Researcher: This site on bacterial 4-carboxymuconolactone decarboxylase mixes small hydrophobic patches with charges of both signs, so a binder has to cover the nonpolar surface while accommodating the charged groups beside it.

The target sequence is: MSDSLPDDALERGLANRRKILGDAWVDRSVGNANTLNVEFQRLITCYAWDSIWSRPGLDPRTRRIMVLAITASMGRWEEFELHVRTGLQAPADAPDAAALDLDTIREVLLQTAVYAGVPAGNTGMAIVLKVLAALDRSPPKADFWSGEPAA

The starting design, a 90-residue minibinder, is: SLSKPEKALLIMRRQADRVENAEDEEEAKFYLDAAEAAYDQFALEALYGDEKDEDHKKKVEELKEIFDEWKANPKDPRKRAKKVRKVLNQ

In silico complex, binder last:
């Protein structure tokens, strides 16, 4: 006798994970399953990706913003980078994909610097710039003194 | 239109090219690190994405060796970028 997790929770959790992190990421995680890690992967799929991400109290974009703030504050940089990249790649016209823009990421890092420390803000900014370059993007130059885009 | 792994290859090439034109070692390292992030996306899409290509899978393995060496010994980003560009130009 086995199975401590309901099939519906696993299916909902995988569906949410695909919407937030992308099909290739999930297919890699599923394809890498082995006897050591599969029960952990089933647990996080149900416990995090269904039990939290299916809750109606916050929309998916707000949940991703919280993940950015938490991971940057704790120095969980691999998870921070993953959510920056997948948030920037997400289709803006699909609300359940939790798309992010650079203005929002800037605000997260500004608030993180105040509440969790400037070094966390610095590291987060460097990672975002790296992710943007890896997406063939560059934010416009700005004038330091005015804060406005350069002409 | 370009597939997701093809887009990642083009971005990787552009970042590797920017290493050659970098003003200093810090900038060269930044662009090689960006090329590595594009490689991670390429490998993800080539191995687990919808559009599979055997030449892409071969490139994943060749580039993996180069980027593993970069991670282990992050020296001479221009030499590393030349190796990356050589694989991409095959």
């Amino acid at each position: 006798m086995s199975d401590s997790l309901p099939d519906d929770a696993l299916e909902r959790g995988l569906a949410n994970r695909r919407k937030i992190l992308g099909d290739a990421w999930v297919d890699r995680s599923v394809g890498n399953a082995n006897t050591l890690n599969v029960e952990f992967q089933r647990l996080i799929t149900c416990y995090a990706w269904d039990s939290i991400w299916s809750r109606p109290g916050l929309d998916p974009r707000t949940r991703r913003i919280m993940v950015l703030a938490i991971t940057a504050s704790m120095g969980r940089w691999e998870e921070f980078e993953l959510h920056v990249r997948t948030g920037l790649q997400a289709p803006a016209d699909a609300p359940d994909a939790a798309a992010l823009d650079l203005d929002t990421i800037r605000e997260v890092l500004l608030q993180t610097a105040v509440y969790a420390g400037v070094p966390a803000g610095n590291t987060g900014m460097a990672i975002v710039l790296k992710v943007l370059a890896a997406l063939d993007r560059s934010p416009p130059k700005a004038d330091f003194w005015s804060g406005e885009p350069a002409a | 239109s370009l597939s997701k792994p093809e887009k990642a290859l083009l971005i990787m090439r552009r970042q590797a090219d920017r290493v050659e034109n970098a003003e200093d070692e810090e900038e060269a390292k930044f662009y090689l690190d960006a090329a590595e992030a594009a490689y991670d996306q390429f490998a993800l899409e080539a191995l687990y994405g919808d559009e599979k290509d055997e030449d892409h899978k071969k490139k994943v393995e060749e580039l993996k060796e180069i980027f593993d060496e970069w991670k282990a010994n992050p020296k001479d980003p221009r030499k590393r970028a030349k190796k990356v560009r050589k694989v991409l130009n095959q």

Modeller: Every structure and every effect on binding we discuss is computed rather than measured.

Researcher: The first trial changes binder Arg18 to Lys in helix 1 and Gln41 to Met in helix 2. Arg18 grazes target Asp136, and Gln41 hydrogen-bonds to target Arg85. I'd welcome your opinion on whether this pushes predicted affinity up or down.

Modeller: Up, and the variant becomes the working design. Lys18 makes no lasting contact, while Met41 lies against target Arg85, Ala134 and Leu135. Nonpolar packing may be worth more here than the hydrogen bond, though the two changes cannot be credited separately.

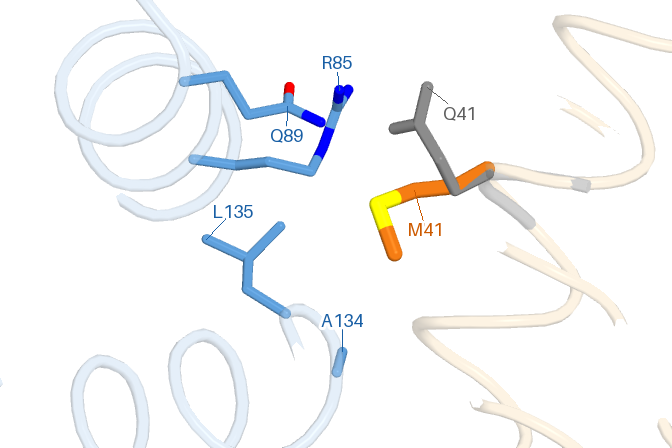
Binder Gln41 to Met, with the old side chain gray, the new one orange, and target Arg85, Gln89, Ala134 and Leu135 blue. Each close-up shows one of several predicted models, with close polar atoms joined by dashes; the text goes by what most predictions agree on, which may be fewer bonds.

Researcher: Take that Met41 to Arg, along with binder Glu45 to Gln, where the glutamate just brushes target Ala24. Tell me whether the variant gains or loses predicted affinity.

Modeller: It loses a great deal, so Met41 and Glu45 stay. No reliable bound arrangement emerges. An arginine might be repelled by target Arg85, but the change at 45 could also contribute.

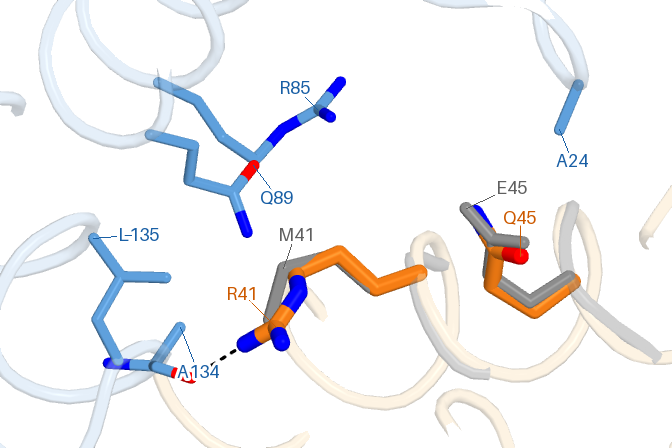
Binder Met41 to Arg and Glu45 to Gln, with target Ala24, Arg85, Gln89, Ala134 and Leu135.

Researcher: Binder Ala38, in helix 2, only just reaches target Ala134. Does Ala38 to Val improve predicted binding?

Modeller: Yes, and it is carried forward. Val38 rests against target Ala134, although binder Ile11 loses its contact with that residue. The larger nonpolar side chain probably fills space that alanine leaves open.

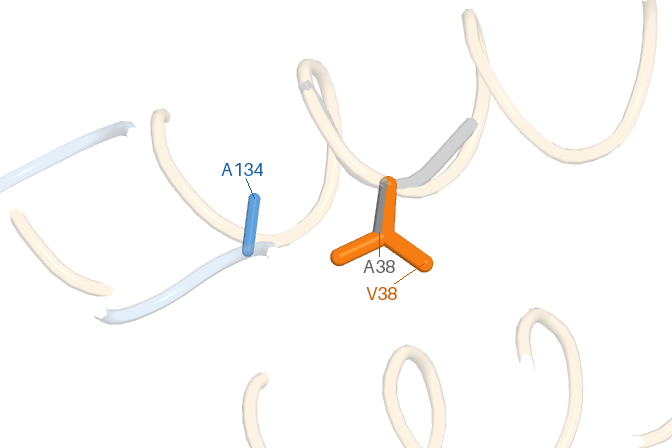
Binder Ala38 to Val beside target Ala134.

Researcher: Earlier in helix 2, binder Phe30 covers target Leu129, Lys130 and Ala133. Would Phe30 to Ile push modelled affinity up or down?

Modeller: Down, by a lot, so Phe30 stays. Ile30 has no stable contact with the target. Isoleucine is hydrophobic too, but it seems to lack the reach and broad face of the ring.

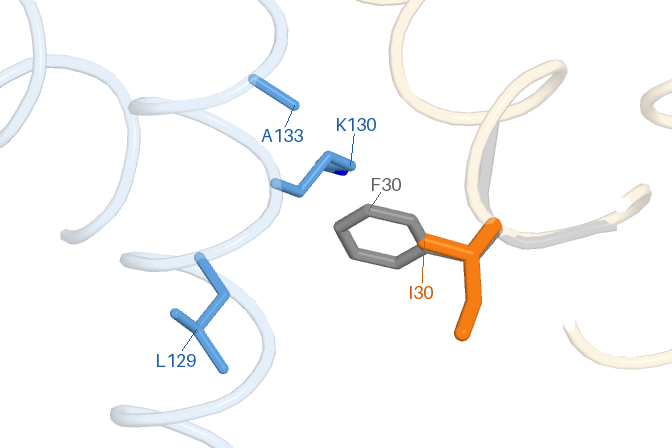
Binder Phe30 to Ile, with target Leu129, Lys130 and Ala133.

Researcher: Consider binder Ala34 to Tyr, Val38 to Lys and Tyr48 to Glu, all in helix 2. Ala34 skims target Lys130, Ala133 and Ala134, and Val38 sits on that same Ala134. Tyr48 lies against target Ala24, Asp27 and Arg28 and hydrogen-bonds to Asn32. Tell me whether predicted affinity is gained or lost.

Modeller: Much is lost, and the working design stands. The complex is too uncertain to read contacts from. Tyrosine might crowd position 34, lysine puts charge at a nonpolar contact, and glutamate brings an acid near target Asp27. Any of these could matter.

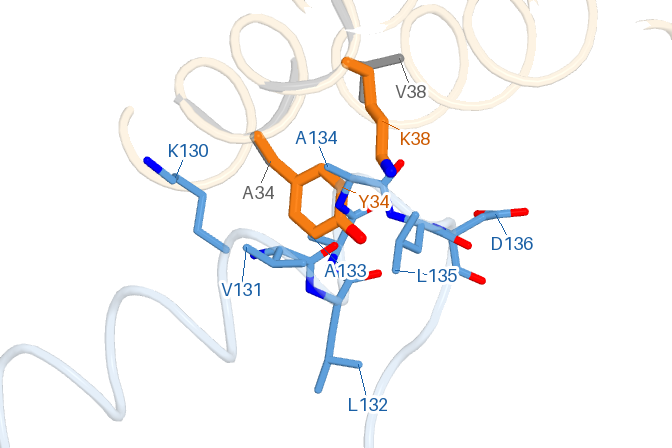
Binder Ala34 to Tyr and Val38 to Lys, laid onto the earlier design's pose, with target residues Lys130 through Asp136.

Researcher: Binder Ala37, in helix 2, lightly touches target Glu81, Lys130 and Ala134. Does Ala37 to Glu improve binding?

Modeller: No, it makes predicted binding worse, so Ala37 remains. Glu37 forms a salt bridge with target Arg85 and presses against Glu81 and Ala134, while binder Gln15 loses its packing against target Ala133. Repulsion from Glu81 plausibly helps outweigh the new bridge, since a charge feels all its neighbours.

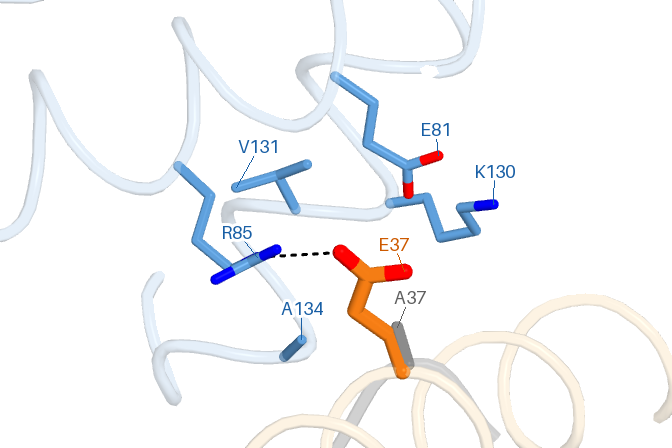
Binder Ala37 to Glu among target Glu81, Arg85, Lys130, Val131 and Ala134.

Researcher: Binder Asn89, in helix 4, has no lasting target contact. I'd welcome your opinion on whether Asn89 to Asp moves computed affinity up or down.

Modeller: Neither direction, it seems, and the working design keeps Asn89. The aspartate does not engage the target either, which is probably why so little changes.

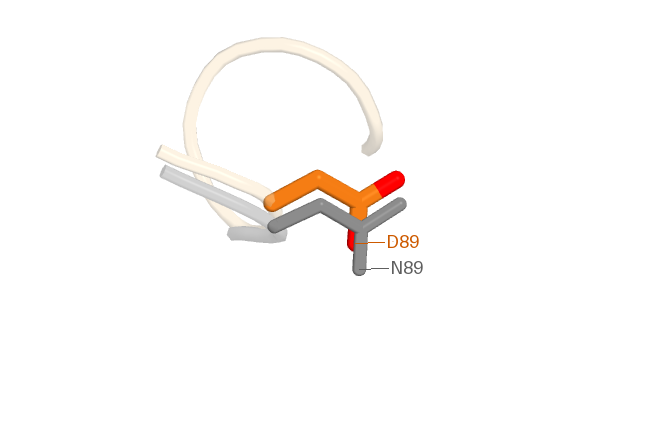
Binder Asn89 to Asp, with no target residue near enough to draw.

Researcher: Now combine binder Asn89 to Asp with Lys7 to Glu and Ala16 to Leu, both in helix 1. None of the old residues holds a target contact. Does this variant gain or lose affinity?

Modeller: It is predicted to gain, and all three changes join the working design. The new residues make no steady contacts either, so the interface does not explain the result. Asp89 is neutral alone, which points toward the other changes or the combination.

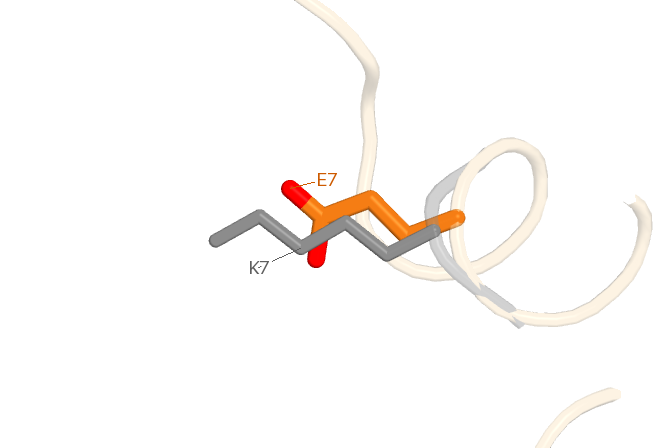
Binder Lys7 to Glu, with no target residue close enough to show.

Researcher: In binder helix 2, Asp33 grazes target Lys130, Ala34 skims target Lys130, Ala133 and Ala134, and Leu44 nestles against target Ala24, Trp25 and Arg28. Do Asp33 to Trp, Ala34 to Trp and Leu44 to Thr together improve binding?

Modeller: No, predicted binding is far worse, and none is kept. The binder cannot be placed with confidence. Two tryptophans may be too bulky, and threonine may be too short and polar to replace leucine.

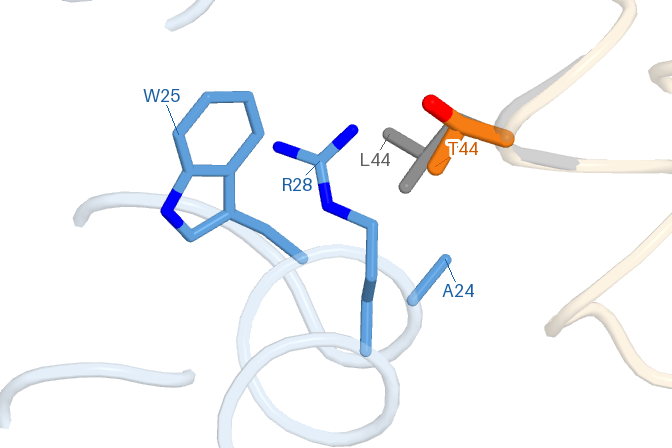
Binder Leu44 to Thr, laid onto the earlier design's pose, with target Ala24, Trp25 and Arg28.

Researcher: In binder helix 1, Ile11 leans on target Asp136 and Arg14 forms a salt bridge with it. Take Ile11 to Lys and Arg14 to Asn, plus Leu44 to Glu at the patch around target Trp25. Does predicted affinity go up or down?

Modeller: Sharply down, so the working design is unchanged. Lys11 still touches target Asp136, and Asn14 hydrogen-bonds to it. Glu44 keeps target Ala24 and Trp25, loses Arg28 and pairs with Arg85. Giving up the Arg14 bridge and putting charge on a nonpolar patch are both plausible costs.

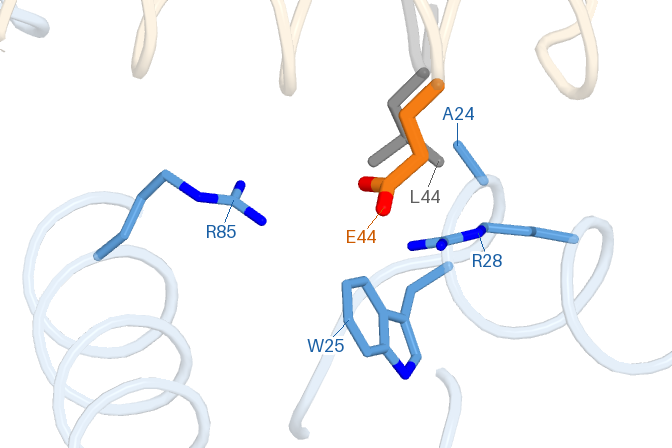
Binder Leu44 to Glu, with target Ala24, Trp25, Arg28 and Arg85.

Researcher: Binder Tyr48 has its contacts with target Ala24, Asp27, Arg28 and Asn32. Tell me whether the Tyr48 to Asp variant gains or loses affinity.

Modeller: It loses predicted affinity, so Tyr48 stays. Asp48 still meets target Ala24 and Asp27, but the Arg28 packing and the Asn32 hydrogen bond are gone. Those losses, and a like charge beside Asp27, probably account for the drop.

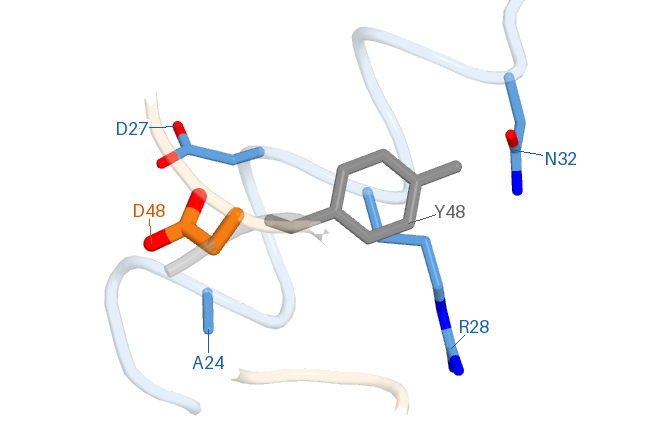
Binder Tyr48 to Asp, with target Ala24, Asp27, Arg28 and Asn32.

Researcher: Binder Leu44 contacts target Ala24, Trp25 and Arg28, while binder Glu45 and the loop residue Gly49 only brush that Ala24. Does combining Leu44 to Phe, Glu45 to Gly and Gly49 to Leu improve binding?

Modeller: No, modelled binding is much worse, and the changes are dropped. With no trustworthy complex, I can only suggest causes: phenylalanine may not fit, glycine may loosen helix 2, and leucine may strain the loop.

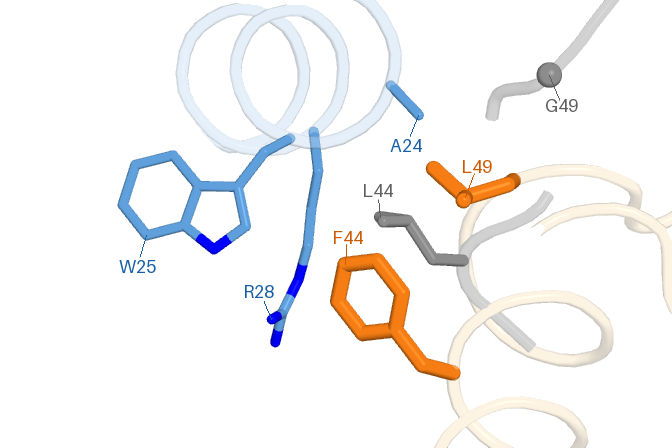
Binder Leu44 to Phe and Gly49 to Leu, with target Ala24, Trp25 and Arg28.

Researcher: Binder Gln15, in helix 1, touches target Ala133 and hydrogen-bonds to its backbone. Binder Val84, in helix 4, and the terminal Gln90 have no regular target contact. In your opinion, do Gln15 to Leu, Val84 to Ile and Gln90 to Arg push predicted affinity up or down?

Modeller: Far down, and none is adopted. Leu15 still touches target Ala133, but its side chain cannot hydrogen-bond. That lost bond is the most visible suspect, although the other two changes may share the blame.

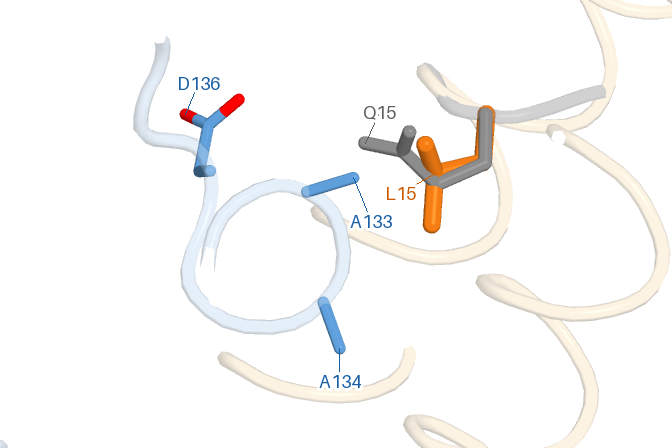
Binder Gln15 to Leu, with target Ala133, Ala134 and Asp136.

Researcher: Binder Glu45 makes only that glancing contact with target Ala24. Tell me whether Glu45 to Met alone gains or loses affinity.

Modeller: The prediction is a large loss, so Glu45 remains. Met45 makes no sustained target contact, and the contacts do not explain so big an effect.

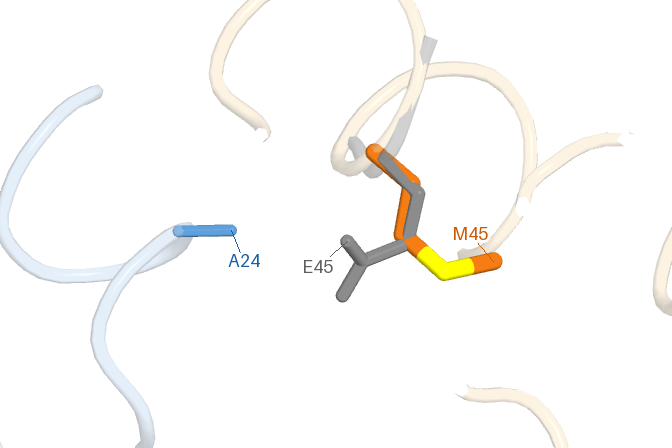
Binder Glu45 to Met, with target Ala24.

Researcher: Binder Ala37 grazes target Glu81 and Ala134, binder Met41 lies on target Arg85, Ala134 and Leu135, and binder Tyr48 meets target Ala24, Asp27, Arg28 and Asn32. Do Ala37 to Asp, Met41 to Ala and Tyr48 to Asp improve binding?

Modeller: No, predicted binding is far worse, and they are set aside. No dependable binding geometry emerges. Asp48 is already unfavorable alone, Asp37 may be repelled by target Glu81, and Ala41 probably gives up methionine's packing.

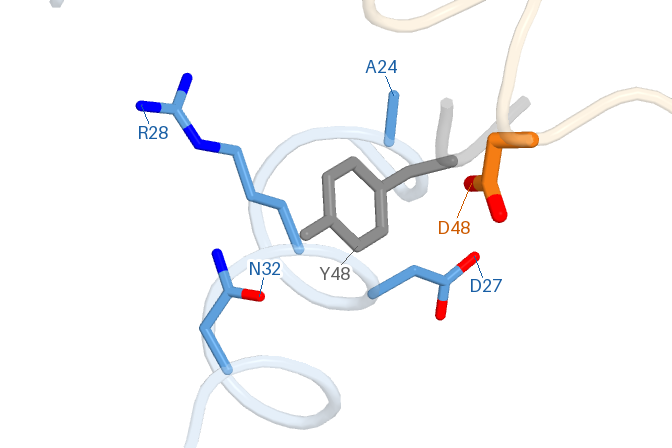
Binder Tyr48 to Asp beside target Ala24, Asp27, Arg28 and Asn32.

Researcher: Which design is best overall?

Modeller: The one carrying Lys7 to Glu, Ala16 to Leu, Arg18 to Lys, Ala38 to Val, Gln41 to Met and Asn89 to Asp. It is predicted to bind far better than the start, with a confidently modelled interface.

Its sequence is: SLSKPEEALLIMRRQLDKVENAEDEEEAKFYLDAAEAVYDMFALEALYGDEKDEDHKKKVEELKEIFDEWKANPKDPRKRAKKVRKVLDQ

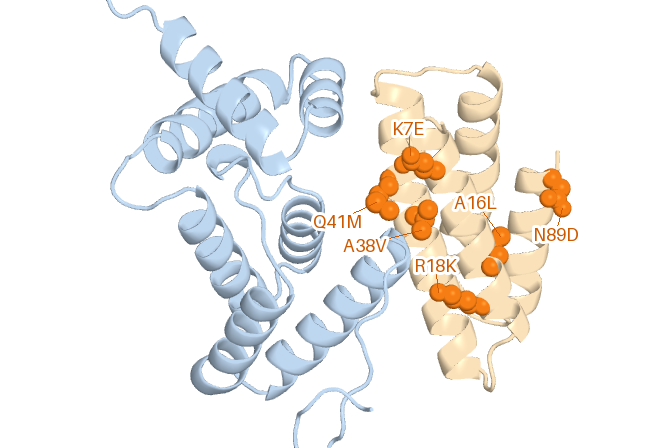
The whole final complex, with the target pale blue, the binder pale orange, and side chains that differ from the start as orange spheres.

Researcher: What does this target want from a binder?

Modeller: The predictions favor a largely hydrophobic face on binder helix 2. Single changes support an aromatic ring at 30 over target Leu129, Lys130 and Ala133, valine at 38 against target Ala134, and tyrosine at 48 reaching target Arg28 and Asn32. Combined changes suggest, less firmly, methionine at 41 by target Arg85 and Leu135, and leucine at 44 against target Trp25. They also suggest keeping helix 1's contacts: Ile11 and positively charged Arg14 at target Asp136, and Gln15 hydrogen-bonded to the backbone of target Ala133.

The predictions disfavor acids at binder positions 37 and 48, near target Glu81 and Asp27. Variants with large rings at 34, or charges at 38, 41 or 44, also fare poorly, though always alongside other changes. Binder Glu45 appears worth keeping despite its slight contact, and a new salt bridge to target Arg85 is no guarantee of better predicted binding.